# Fitting a nanobody to a tail fiber assembly protein

How can a binder cover exposed hydrocarbon without stranding the charged groups beside it? That is the problem on this Herbaspirillum tail fiber assembly protein, where a partly nonpolar helix lies near loops carrying acidic side chains. All structures and binding effects here are a model's predictions, plausible but unmeasured.

Target: MQTFAIIEKDMVVNIVLSDDTEQLARGLAQGQRAEGLPTDSSVAIGDRYAKGKFISCDRSPAPLALDMEQVLARNKVTYTGLMTIAGMAIEPLKDAAELGQATAEELSALAAWRQYRIDLSRVNLSADPVEWPAEPSATP

Starting nanobody: QVQLQESGGGLVQAGGSLRLSCAASGSTIGGKIVGWYRQAPGKQREFVAISVRFINVAAGSVKGRFTISRDNAKNTVYLQMNSLEPEDTAVYYCNVEGKRVNYWGQGTQVTVSA

In silico complex, binder last:
């Protein structure tokens, strides 16, 4: 497998993987060409290709971290997902316990998942990074 | 150390579709929280979609149009983008949450023309 830049009118319009250069060439649209890229290439879509060289487009540097509003939004989504998973694990175990049908293993799992859900409810969602509680395992 | 490489971006007309891929190496993504983010010129990086185990959620601005998925066997995260609009033009970044650090790819440019 080799990476190729697809070039149209001196602009990189796509980056593709191929191990069949004849099939790649047949799939090019009129006015497109493919140029092979080194394994560690930093060429990106939107870069230009001129005089046999790739020229990076002028881009603002990407921020290393999200702003606080985006940090909170991401953490709320993650929290909601983890709480949902915990609830799905807890509810059948809770039913088994309430009906007197739980095995010793199921009671132990219920306690662990309940503790995990409690720990989740206390997470600081404004933190970056958040240290999410470890998910329960079968073996402590 | 996880290394991430995004691909599949490009120039597309409004209403079109693209599928982005993020190949991970150095560690498996199974059991990890993975996501897609984007940064438009002159704006802050923003959340697009996140996958928490088998629960997949997209940001409100792209809900119904973008779908995150993953293939743990191929150690790859995907973003299917449908009904693209010029406002979706941005560099798209893949993210994998580690225990104490977030891993980011270098980004793939998506440009949506009117």
């Amino acid at each position: 497998m080799q990476t190729f830049a697809i070039i149209e009118k001196d602009m990189v319009v796509n980056i593709v993987l191929s191990d069949d250069t004849e099939q790649l060439a047949r799939g090019l649209a009129q006015g497109q060409r493919a140029e092979g890229l080194p394994t560690d290439s930093s060429v990106a879509i939107g870069d230009r290709y001129a005089k046999g060289k790739f020229i990076s487009c002028d881009r603002s540097p990407a921020p290393l971290a999200l702003d606080m509003e985006q940090v909170l939004a991401r953490n709320k989504v993650t929290y909601t997902g983890l709480m949902t998973i915990a609830g799905m694990a807890i509810e059948p175990l809770k039913d088994a316990a309430e009906l007197g049908q739980a095995t010793a293993e199921e009671l132990s799992a219920l306690a662990a998942w309940r503790q995990y859900r409690i720990d989740l409810s206390r997470v600081n969602l404004s933190a970056d990074p958040v240290e999410w509680p470890a998910e329960p395992s079968a073996t402590p | 150390q996880v290394q991430l490489q995004e691909s599949g971006g490009g120039l597309v007309q409004a209403g079109g579709s693209l599928r982005l891929s993020c190949a991970a190496s150095g560690s498996t993504i199974g059991g990890k929280i993975v996501g897609w983010y984007r940064q438009a010129p002159g704006k802050q990086r923003e959340f697009v979609a996140i996958s928490v185990r088998f629960i997949n959620v997209a940001a409100g601005s792209v809900k119904g149009r973008f779908t995150i998925s993953r293939d743990n066997a191929k150690n790859t995260v995907y973003l299917q983008m449908n009904s693209l609009e010029p406002e979706d033009t941005a560099v798209y970044y893949c993210n994998v949450e580690g225990k104490r650090v977030n891993y980011w790819g270098q980004g793939t440019q998506v440009t949506v023309s009117a």

Numbering runs sequentially along each chain, without an antibody scheme. Every mutation is in the nanobody, and each round is compared with the baseline, the best design so far.

## Ile33→Trp + Val52→Met + Phe54→Ile + Ile55→Tyr

What does reshaping hydrophobic side chains in CDR1 and CDR2 do? It is predicted to impair binding. Neither the starting nanobody nor this variant docks reliably, so contacts cannot say why.

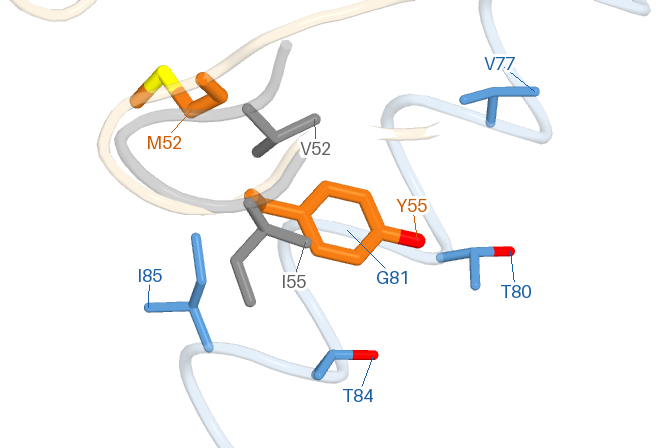
Ile55→Tyr and Val52→Met near target Val77, Gly81 and Ile85, with old side chains gray, new ones orange and target residues blue. In every panel, a dashed line is a polar contact in that particular model; the description keeps to bonds found in a majority of the models.

## Ile50→Phe + Phe54→Ser + Ile55→Pro + Glu97→Tyr

How do three CDR2 mutations fare alongside an aromatic ring in CDR3? They come out behind in the prediction. Proline restricts the backbone and serine removes nonpolar surface, but with the placement still uncertain, no cause can be assigned.

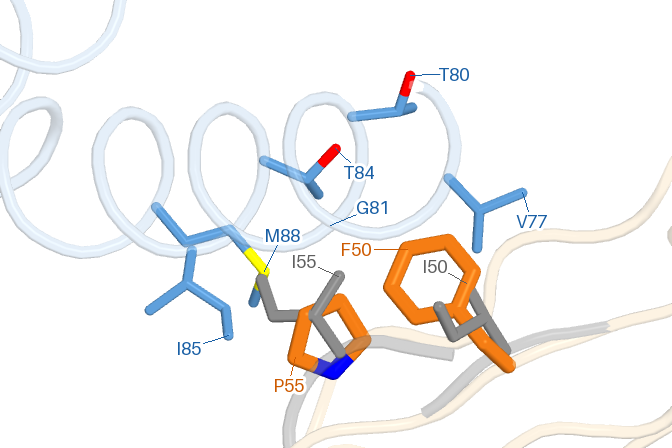
Ile50→Phe and Ile55→Pro near target Val77, Gly81 and Ile85.

## Arg53→Leu + Phe54→Leu + Asn56→Asp + Val57→Ala

What if CDR2 loses a positive charge, gains a negative one and sheds some bulk? The variant is inferior by the score, again without a dependable pose to explain it.

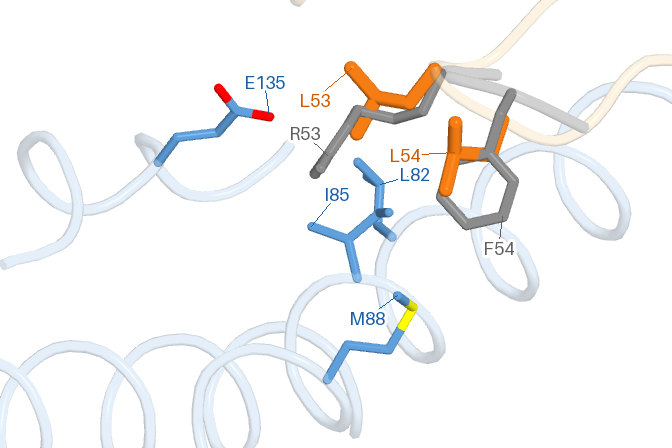
Arg53→Leu and Phe54→Leu near target Leu82, Ile85 and Glu135.

## Arg100→Ser

Does a small, neutral side chain here in CDR3 matter? The prediction is essentially unchanged. The docking stays unresolved, and the starting design remains the baseline.

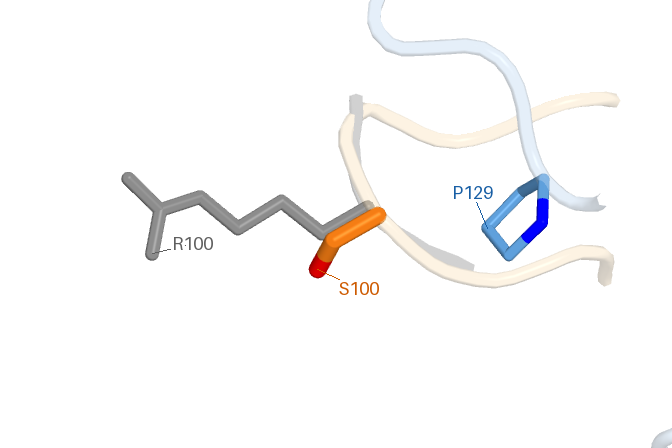
Arg100→Ser near target Pro129.

## Asn102→Phe

What happens when a CDR3 amide becomes an aromatic ring? The mutation is predicted to stabilize the complex and enters the baseline. A well-defined pose appears, with Phe102 against target Leu17, Arg74 and Pro129. The ring probably covers their hydrocarbon surfaces better than polar asparagine can.

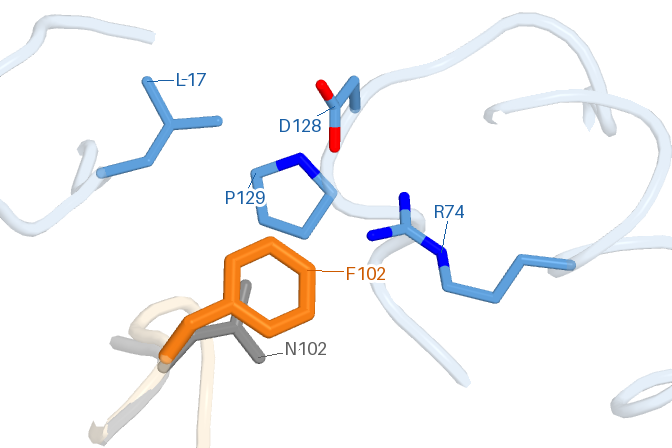
Asn102→Phe near target Leu17, Arg74 and Pro129.

## Ile33→Leu + Ile50→Leu + Ile55→Val

Can similar side chains replace three isoleucines in CDR1 and CDR2? The combination is predicted to weaken binding sharply, and the pose becomes uncertain. In the baseline, all three line the target helix: Ile33 at Thr78, Ile50 at Arg74 and Val77, and Ile55 at Gly81 and Ile85. Shape may matter as much as hydrophobicity, though no mutation is isolated.

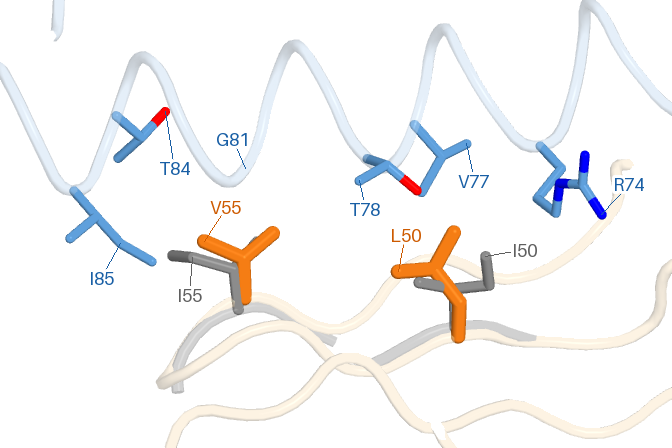
Ile55→Val and Ile50→Leu near target Arg74, Val77, Gly81 and Ile85.

## Ile33→Leu + Ile55→Asn + Lys99→Gln + Phe102→Asn

What follows from mutating all three CDRs, with asparagine restored at 102? The design falls far behind in the prediction and loses its defined pose. Lys99 only grazes target Gln23 and Glu131, so likelier causes are removing the Phe102 ring and putting a polar group against target Gly81 and Ile85.

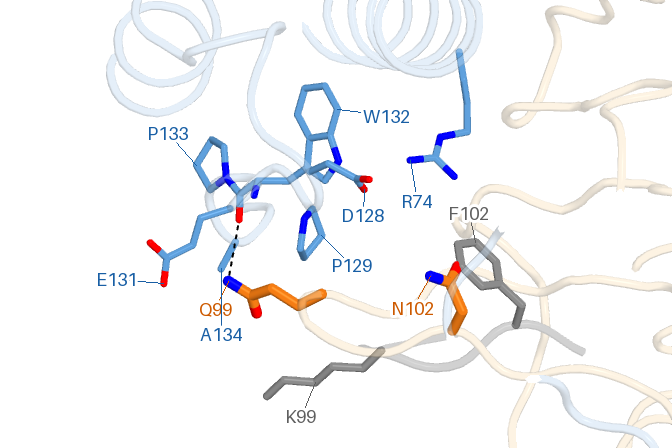
Phe102→Asn and Lys99→Gln near target Arg74, Pro129 and Glu131.

## Val101→Ala

What does trimming this CDR3 side chain do? The score is about level, so the baseline stands. Val101 rests on target Val16, whereas in a shifted pose alanine just brushes target Pro129. The valine contact appears dispensable.

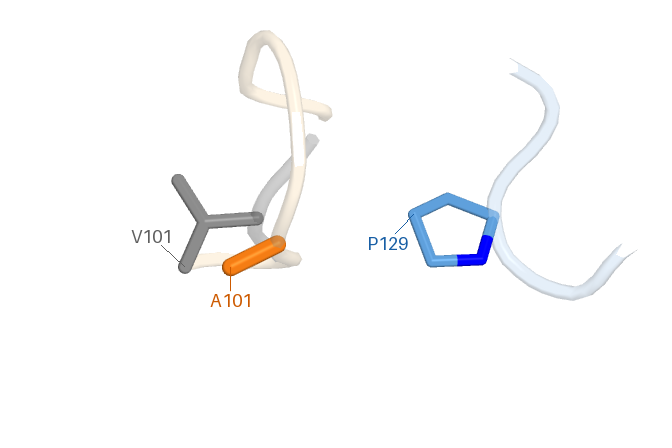
Val101→Ala near target Pro129.

## Ile50→Gln + Arg53→Lys + Phe54→Met

How does CDR2 respond to an amide, a different base and a flexible thioether? The trio is predicted to destabilize the complex. The pose moves, and Gln50 keeps target Arg74 but loses Val77. Lys53 touches target Leu82 and Glu135 without arginine's salt bridge to the latter. Met54 scarcely reaches target Ile85, where phenylalanine covers both Ile85 and Met88. These losses plausibly outweigh new framework contacts.

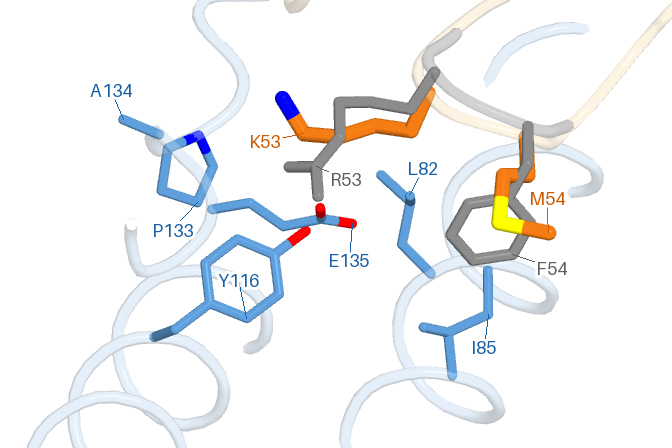
Arg53→Lys and Phe54→Met near target Leu82, Ile85 and Glu135.

## Ile55→Lys + Arg100→Gly + Phe102→Glu

What about two new charges and a glycine across CDR2 and CDR3? They are predicted to impair binding severely, leaving no reliable pose. Charges replace the nonpolar groups facing target Ile85 and Pro129, where shedding water would probably be costly. Arg100's salt bridges to target Asp20 and Glu131 also go.

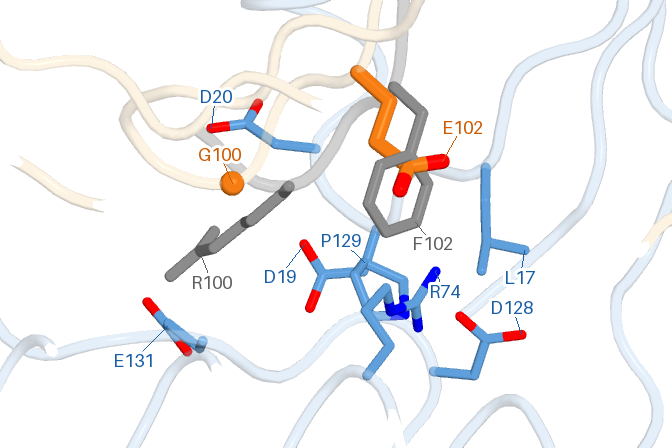
Phe102→Glu and Arg100→Gly near target Asp20, Pro129 and Glu131.

## Ile33→Pro

How does proline fare at this CDR1 position? It is inferior by the score, and the docking becomes uncertain. Ile33 lies against target Thr78; proline may lose that contact or distort the nanobody's backbone.

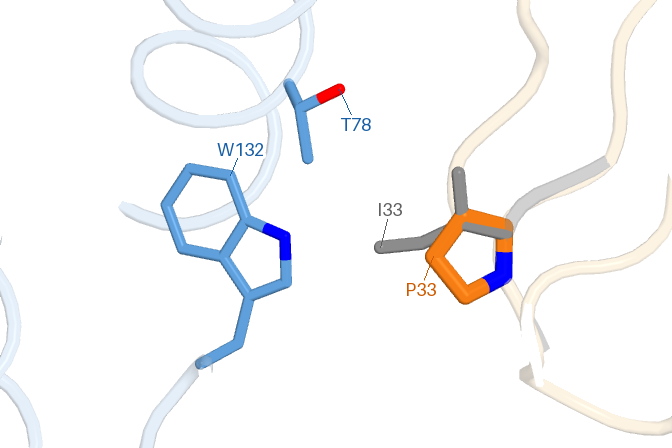
Ile33→Pro near target Thr78 and Trp132.

## Val34→Met + Val57→Ile + Glu97→Gln

What do two larger hydrophobic residues and a neutralized CDR3 acid bring? They are predicted to strengthen binding greatly, and all three join the baseline. Glu97 hardly meets target Trp132, but in a shifted pose Gln97 lies against target Pro129 and hydrogen-bonds to Trp132 and the Val130 backbone. Unlike a carboxylate, an amide can both donate and accept hydrogen bonds.

Ile57 keeps valine's contact with target Val77, position 34 still has no consistent partner, and Ile33 gains target Trp132. Gln97 offers the clearest explanation, but is not tested alone.

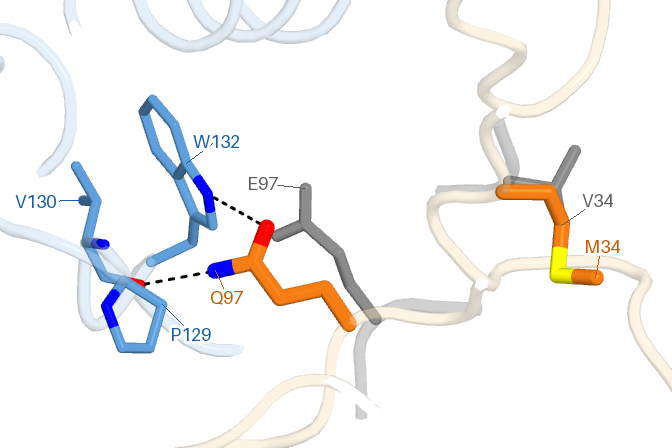
Glu97→Gln and Val34→Met, with target Pro129, Val130 and Trp132.

## Ile50→Tyr + Ile57→Leu + Val101→Asn + Tyr103→Trp

What comes of larger rings and two subtler swaps in CDR2 and CDR3? The variant is far inferior by the score and has no trustworthy pose. Ile50 and Ile57 share target Val77, and Tyr103 meets target Thr3 and Leu17, so the rings may crowd existing contacts. Val101 only skims target Pro129.

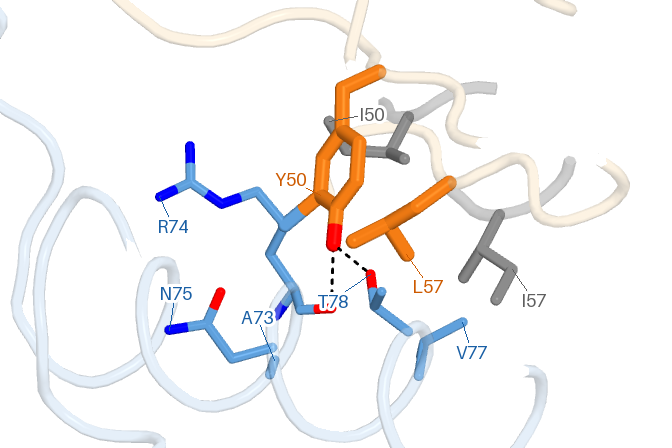
Ile50→Tyr and Ile57→Leu near target Arg74, Val77 and Thr78.

## Ile33→Asn + Val52→Glu + Arg53→Tyr

How do an amide, an acid and a phenol suit CDR1 and CDR2? They are predicted to destabilize the complex markedly, and the pose is lost. Polar groups replace Ile33, which faces target Thr78 and Trp132, and Val52, which faces target Gly81 and Ile85. Arg53's salt bridge disappears, and Glu52 might repel its former partner, target Glu135.

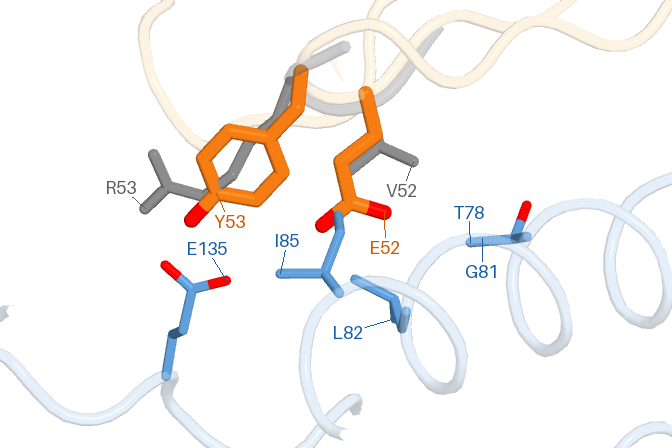
Val52→Glu and Arg53→Tyr near target Gly81, Ile85 and Glu135.

## Ile33→Leu + Val52→Ile + Gln97→Met + Tyr103→Asn

What if two conservative swaps in CDR1 and CDR2 accompany two polarity changes in CDR3? The set comes out far behind in the prediction, with no settled pose. Methionine cannot reproduce Gln97's hydrogen bonds to target Val130 and Trp132, and asparagine lacks the ring that covers target Leu17. The swaps along the helix may contribute too.

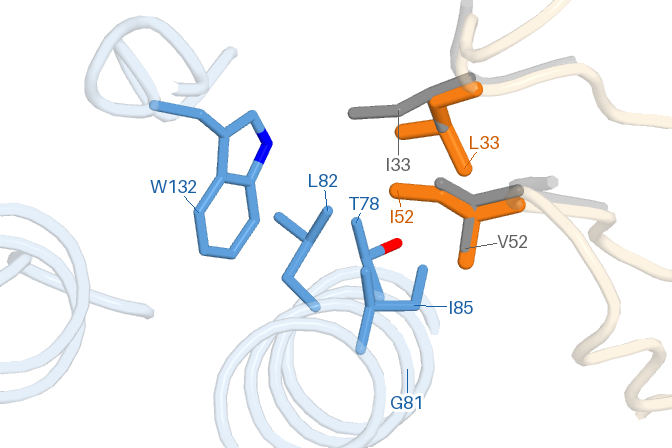
Val52→Ile and Ile33→Leu near target Thr78, Ile85 and Trp132.

## Val52→Thr + Phe54→Ile + Gly98→Ser + Arg100→Met

What results from two new hydroxyls and two different nonpolar side chains in CDR2 and CDR3? They are predicted to improve binding and are all kept. As the pose shifts, position 52 trades packing on target Gly81 and Ile85 for a hydrogen bond to Glu135. Ile54 gives up phenylalanine's contact with target Met88 but fits among Leu82, Ile85, Trp113 and Glu135.

Met100 replaces a salt bridge to target Glu131 with packing on Pro129 and Glu131, while position 98 remains without a steady partner. Arg53 gains a hydrogen bond to the target's Pro136 backbone. Credit cannot be divided, and Phe54→Ile also appears in the unfavorable first round, so context may matter.

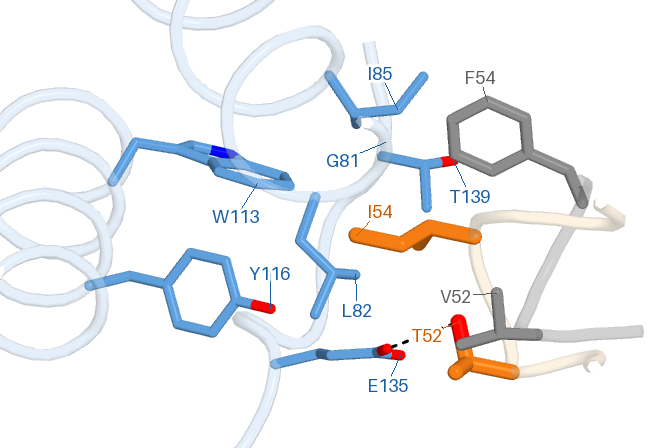
Phe54→Ile and Val52→Thr near target Leu82, Ile85, Trp113 and Glu135.

## The resulting design

The best design carries Val34→Met + Val52→Thr + Phe54→Ile + Val57→Ile + Glu97→Gln + Gly98→Ser + Arg100→Met + Asn102→Phe. It is far superior to the start by the score, with a confidently modelled interface.

Final nanobody: QVQLQESGGGLVQAGGSLRLSCAASGSTIGGKIMGWYRQAPGKQREFVAISTRIINIAAGSVKGRFTISRDNAKNTVYLQMNSLEPEDTAVYYCNVQSKMVFYWGQGTQVTVSA

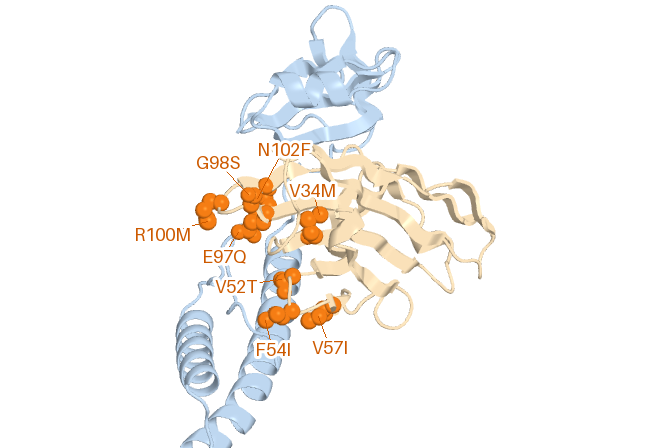
The final complex, with the target pale blue, the nanobody pale orange and side chains that differ from the start as orange spheres.

## What does this target want from a binder?

The predictions favor branched hydrophobic side chains along the target helix from Arg74 to Ile85, supplied by nanobody Ile50, Ile54, Ile55 and Ile57, with Ile33 against target Trp132. Around target Pro129, they favor an aromatic ring at 102, the only gain traced to a single mutation, with an amide at 97 bonding to the Val130 backbone. Met100 adds packing there.

Target Glu135 is served by a small hydroxyl at 52 and arginine at 53. The framework contributes too, with Tyr37 and Phe47 meeting target Arg74.

The predictions disfavor proline at 33 and, on evidence from combined mutations only, charges at 52, 55 or 102, aromatic rings at 50, and loss of Arg53 or Gln97. Even swapping isoleucine for leucine calls for caution.